Binder swaps against a bacterial polyketide cyclase family protein

A tryptophan stood out at the modelled binding site of this target, a bacterial protein of the polyketide cyclase / dehydrase and lipid transport family. The binder was a helical miniprotein of 87 residues.

Target sequence: MILRDSVKIEAAPEAVFGFFEDMESNYLEWHPDHVVFQWVSGRGLKEGNAFYFEEYIRGKLFKKRVAFTRITPGRHIEFAPTFWLMRFFLPRMLFRMEPQPGGCEFIAEIHLRLGPLARRANAKDLDAVREHMRVEGVNIKRIVEARADGSLGEGE

Starting binder: DLEEEFEELADEYVDDETVKEYLLTIFRRLVRFVERLEDIDEFDEEELDQFMDLFSDLPEDEQEFVRKMLRKLKEYVRRVKERRRRR

Folding the sequences together gives this model.
């Protein structure tokens, strides 16, 4: 099962990727329910580096430690839980920036290995996660586009 | 036999035969996953509780089944690590 959300961002894919390069500054601005971001093994967007984060979803605090499994600069950020039991059920979480005329498409995906049980086992949390992903998409679009306009700011 | 223990728990806690078979299938696959990992960490009750969020919409008896299965898996992981240490 794959939870997927996408949004068009009127900024270069590199600007969106750059947002993730500075998550220590950007994580709390990205979503009102984001609580903590910390590098826990290495620092920066590099395969094998790990980070810890906390966020509220449906009023519950979720705490996750993840490691990057694939990084393609300006295009792809993929990670999975460091805890092997959680990684079995959540093998892939990713962001993609696909170039388009006038900017990029920003894609977020969460892959679940529950199959037919996913909706029965976790339906309300899945719906809340979809909404959380949508809001994250809307907010990163607003932030990155505003920063791009600010850097060009004189031509209005 | 861990698989027999899973089946006995499923019969005790899960009435729906379709749900029972799905849960048993997932846990059998999970055991095979453990067996293929070279380096596997034990997990504690806090990590188990966090993991139960994946099953939060199941009826309470089915959640209790999953919880008991995870505790058996925790024991199994400890035994696997002990066996590998003695190699």

That tryptophan, target Trp84, belonged to a hydrophobic patch with Phe83, Leu85, Met86, Phe88 and Phe89. The binder also reached a target strand around Phe62 and a stretch of helix and loop from Leu114 to Asp125. All structures and binding effects were computed, and none was measured.

The first design carried D53L in binder helix 3, where Asp53 had formed a salt bridge with target Lys60 and touched Phe62. Under this swap, predicted affinity rose, and the design became the running best. Leu53 lay against both residues, and binder Gln50 gained hydrogen bonds to the target backbone at Leu61 and Lys63. Leucine probably suited the aromatic ring and the lysine's hydrocarbon stem well enough to outweigh the lost charge pair.

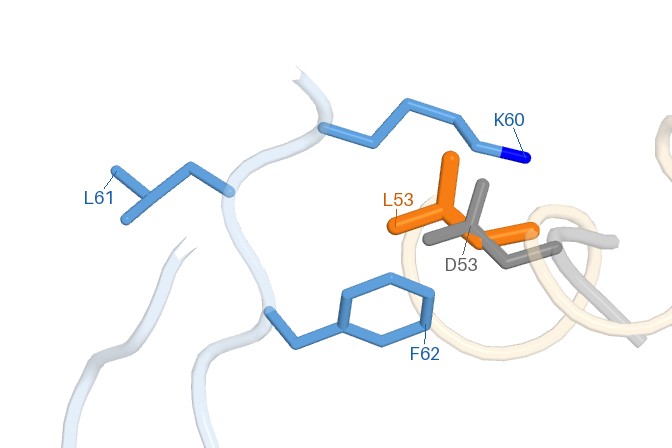
D53L beside target Lys60, Leu61 and Phe62, with the old side chain gray, the new one orange and target residues blue. Only one of the repeated predictions is pictured each time, with dashes for its possible hydrogen bonds; a bond that most other predictions lack is treated as absent in the text.

Next came I26L/F51L. Binder Ile26 in helix 2 had touched target Phe89, and Phe51 in helix 3 had met Leu85, Met86 and Phe89. The pair was flagged as probably tighter than the running best and was carried forward. Both leucines kept those contacts, and Leu51 also reached target Phe83. A closer hydrophobic fit was plausible, though neither swap was tested alone.

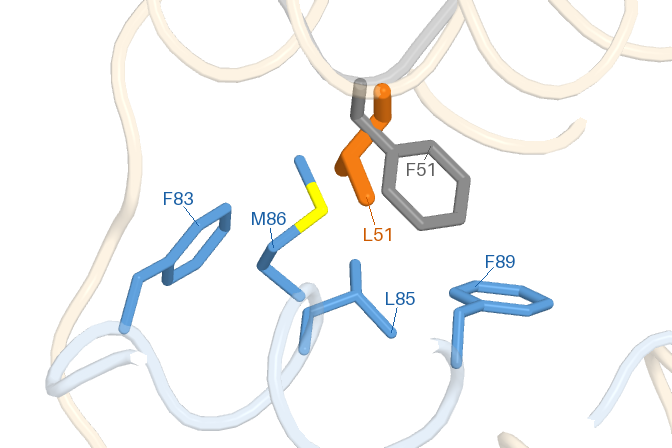
F51L among target Phe83, Leu85, Met86 and Phe89.

D41N/F43L/D57G altered the binder's loops. Asp41 had made a backbone hydrogen bond to target Trp84, Phe43 had covered Phe83, Trp84 and Leu85, and Asp57 had engaged Arg58 and Ala121 through Asp125. The prediction was that these swaps weakened binding. Asn41 and Leu43 kept their partners, while Gly57 only grazed target Ala121 and Asn122. The cost could not be assigned to one swap.

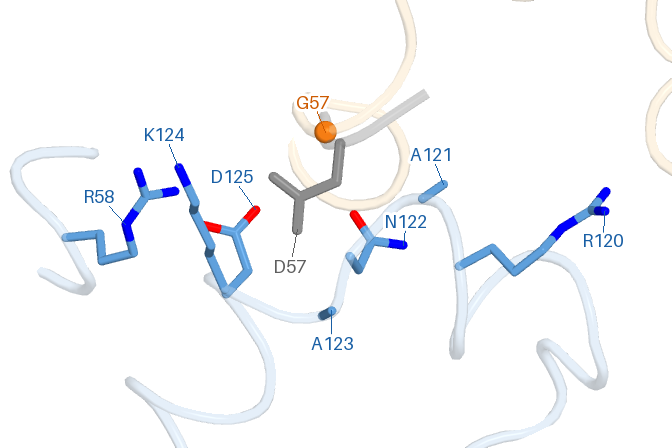
D57G near target Arg58 and Arg120 through Asp125.

L30S/F33Y changed binder helix 2, where Leu30 had rested on target Leu85 and Phe88, and Phe33 on Trp84 and Phe88. With these swaps, computed affinity fell. Tyr33 kept its aromatic neighbours, but Ser30 hardly reached the target. A small polar serine probably covered the hydrophobic patch poorly, although the tyrosine may also have contributed.

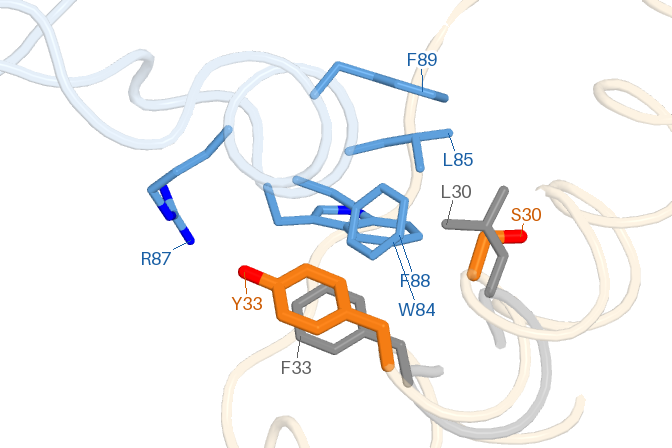
L30S/F33Y with target Trp84, Leu85, Phe88 and Phe89.

R29Q/D41S replaced binder Arg29, which had sat near the like charge of target Arg113, and Asp41, with its backbone bond to Trp84. This design registered as probably far looser than the running best. It could not be placed reliably on the target, so no contacts explained why removing an apparent repulsion failed to help.

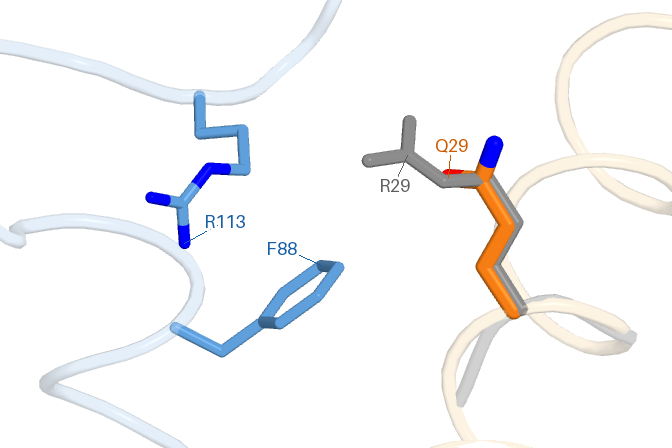
R29Q laid onto the earlier design's pose, near target Phe88 and Arg113.

In Y22R/L54Y, binder Tyr22 had leaned on target Pro116 and Leu117, while Leu54 had touched Phe89 and made a backbone hydrogen bond to Asn122. The swaps were expected to weaken binding greatly, and no dependable arrangement emerged. Charge against a nonpolar surface or crowding by the larger ring could have been responsible.

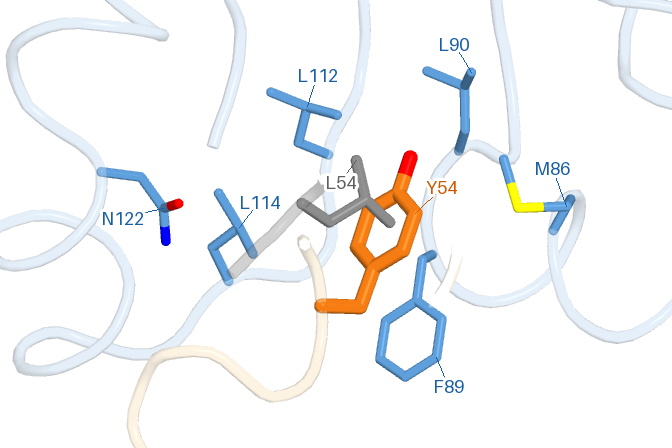
L54Y among target Met86, Phe89, Leu114 and Asn122.

E62D/L70V shortened side chains in binder helix 4. Glu62 had formed a salt bridge with target Arg120, and Leu70 had just brushed Leu85. Under this pair, modelled affinity dropped sharply, and the binder's placement was uncertain. Both replacements favor helices less than the originals, so the cost may have lain partly in the binder's own fold.

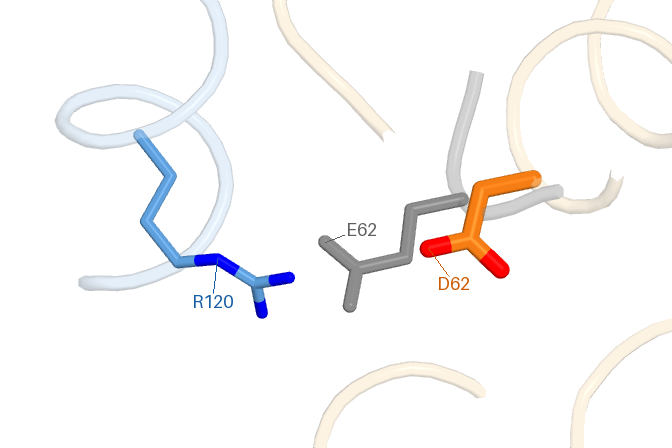
E62D beside target Arg120.

F33Y was then tried alone, adding a hydroxyl to the binder ring that had contacted target Trp84 and Phe88. It was flagged as probably much looser than the running best, with no trustworthy bound geometry. The hydroxyl seemed poorly tolerated in this background, though the contacts did not explain why the penalty had been milder alongside L30S.

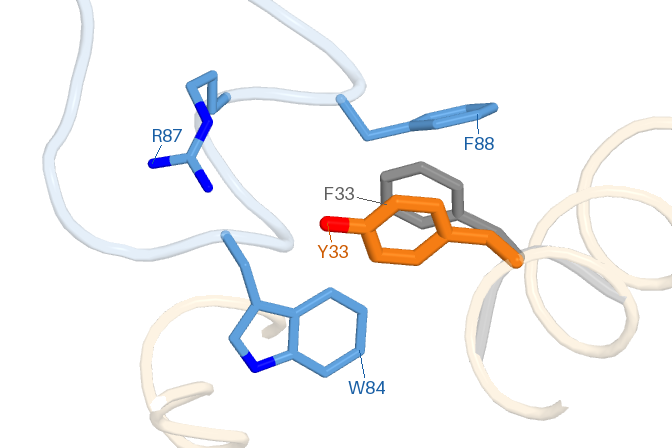
F33Y laid onto the earlier design's pose, with target Trp84, Arg87 and Phe88.

F43H/L53Q replaced binder Phe43, which had covered target Phe83 through Leu85, and Leu53, which had lain against Lys60 and Phe62. The forecast was much weaker binding. His43 retained only Phe83, while Gln53 touched Phe62 and hydrogen bonded to the target's Leu61 backbone. The new bond apparently could not repay the lost nonpolar contact.

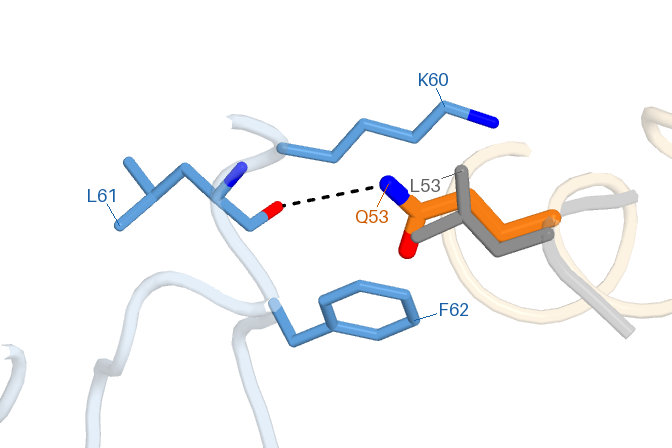
L53Q beside target Lys60, Leu61 and Phe62.

In L30A/E47D/D57G, binder Leu30 had met target Leu85 and Phe88, Glu47 in helix 3 had touched Phe83, and Asp57 had held Arg58 and the backbone around Ala123. Predicted affinity moved steeply downward. Asp47 kept Phe83, and Gly57 made backbone bonds to Asn122 and Asp125, but Ala30 merely skimmed Leu85. Lost bulk at position 30 was a plausible contributor.

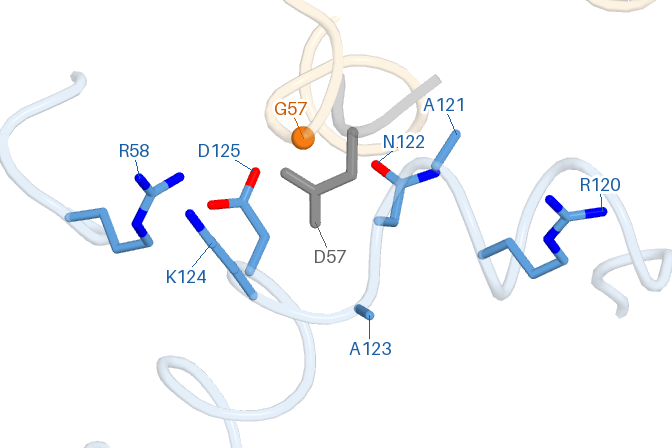
D57G with target Arg58, Asn122 and Asp125.

L30D/F33L/F43Y changed binder residues that together had covered target Phe83, Trp84, Leu85 and Phe88. The combination came out as probably far looser than the running best, and no reliable complex was obtained. Burying an aspartate against hydrophobic residues was a likely cost, but the other swaps could not be cleared.

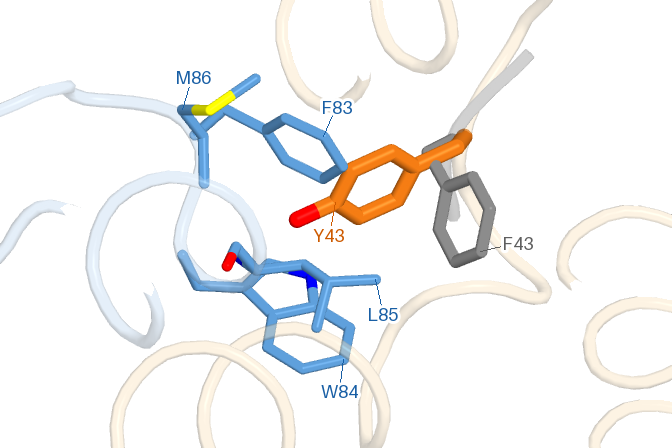
F43Y laid onto the earlier design's pose, near target Phe83 through Met86.

D57G alone removed the binder aspartate that had paired with target Arg58 and bonded to the backbone at Ala121 and Ala123 through Asp125. Binding was predicted to stay about the same, and the running best was retained. Gly57 made a backbone bond to target Asn122. The aspartate's network apparently brought little net benefit, perhaps offset by repulsion from target Asp125. This pointed to the accompanying swaps in the earlier D57G designs.

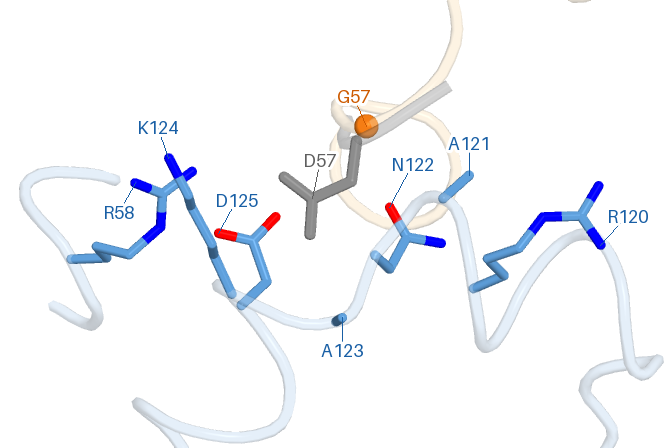
D57G facing target Arg58 and Ala121 through Asp125.

L26V/L30Y/E47I followed. Binder Leu26 had touched target Phe89, Leu30 had met Leu85 and Phe88, and Glu47 had rested on Phe83. Under these swaps, computed affinity fell a long way. Val26 lost steady contact, Tyr30 met Leu85 and Phe89, and Ile47 stayed on Phe83. Shrinking one helix 2 residue while enlarging its neighbour may have spoiled the fit.

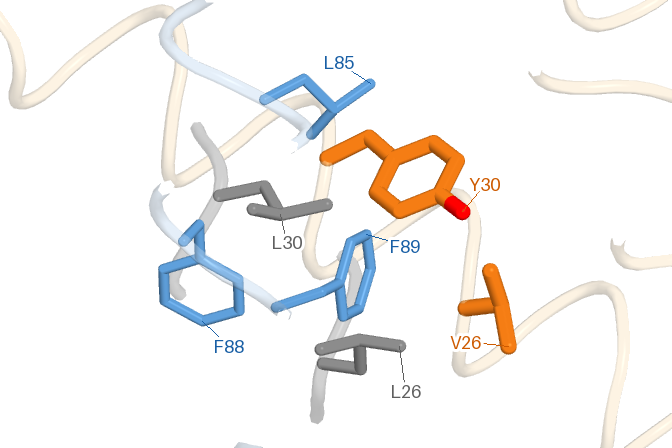
L26V/L30Y against target Leu85, Phe88 and Phe89.

F33Y/D41S/F43W surrounded target Trp84. Binder Phe33 had touched it and Phe88, Asp41 had made a backbone bond to it, and Phe43 had spanned Phe83 through Leu85. The trio was flagged as probably tighter and became the running best. Tyr33 and Ser41 preserved their contacts, Trp43 lay on Phe83 and Leu85, and binder Ile40 regained Trp84. Since F33Y and D41S had appeared in poorer designs, the larger ring may have reshaped the loop to accommodate them, but F43W was never isolated.

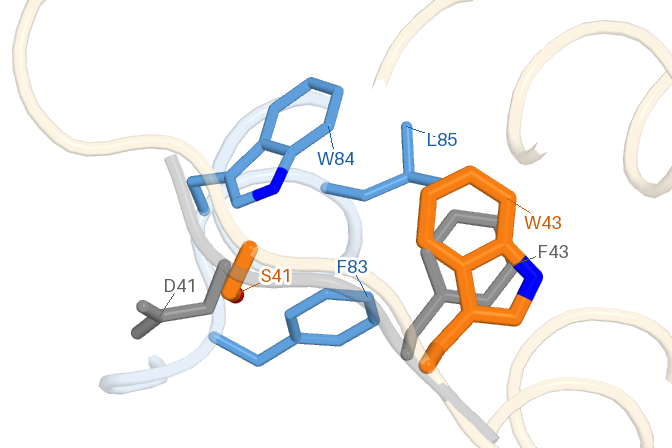
D41S/F43W beside target Phe83, Trp84 and Leu85.

In D1S/K20R/L30S, binder Asp1 and Lys20 had lacked lasting target contacts, whereas Leu30 had sat on Leu85 and Phe88. The expectation was greatly weakened binding. Ser1 and Arg20 remained uninvolved, Ser30 only grazed target Trp84, and binder Leu26 and Arg29 lost Phe88. Losing the leucine was the likeliest cause.

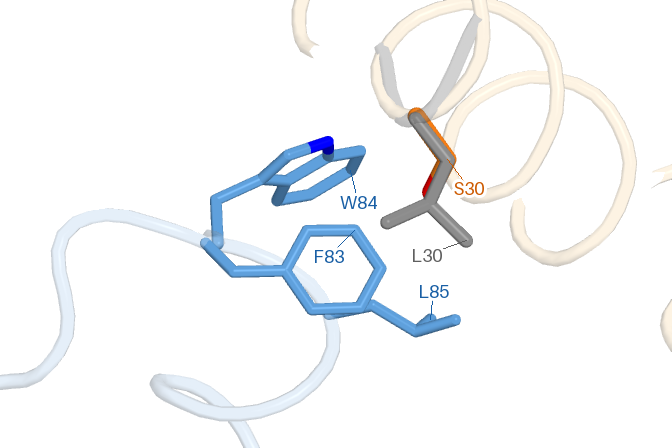
L30S near target Phe83, Trp84 and Leu85, with the old binder laid onto the new pose.

E46D shortened a glutamate in binder helix 3 that had formed a salt bridge with target Lys63. Under this swap, predicted affinity hardly moved, and the running best stood. Asp46 made no consistent target contact, suggesting that the bridge had added little.

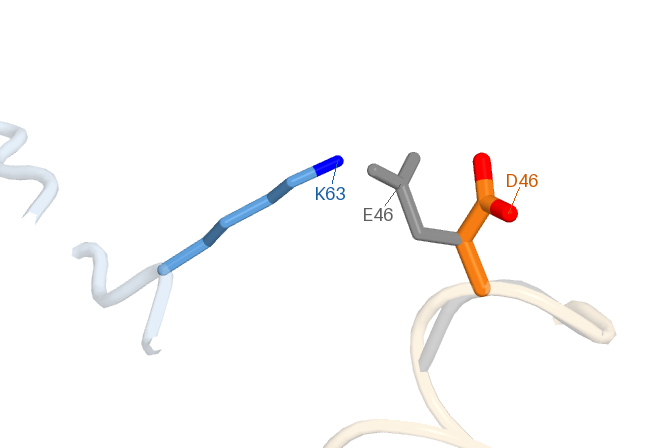
E46D beside target Lys63.

The best design overall carried I26L/F33Y/D41S/F43W/F51L/D53L. It was predicted to bind far better than the start, with a confidently modelled interface.

Final binder: DLEEEFEELADEYVDDETVKEYLLTLFRRLVRYVERLEDISEWDEEELDQLMLLFSDLPEDEQEFVRKMLRKLKEYVRRVKERRRRR

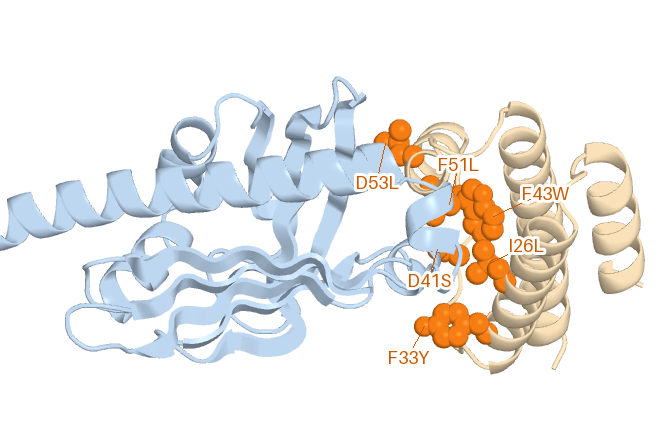
The final complex, with the target pale blue, the binder pale orange and side chains that differ from the start as orange spheres.

The predictions favored close hydrophobic coverage of the target patch from Phe83 to Phe89, supplied by binder leucines at 26, 30, 51 and 54, with Val34, Leu37 and Ile40 around target Trp84. Tyr33, Ser41 and Trp43 were favored as a set. At the target strand, leucine was preferred at binder position 53, accompanied by hydrogen bonds from Gln50 to the target backbone. The salt bridges from binder positions 46 and 57 appeared individually dispensable.

The predictions argued against replacing binder Leu30, since every design with a small, charged or aromatic residue there fared worse, although each carried other swaps. They also disfavored Tyr33 on its own, polar residues at 43 and 53 together, the Y22R/L54Y pair, and the joint shortening of Glu62 and Leu70.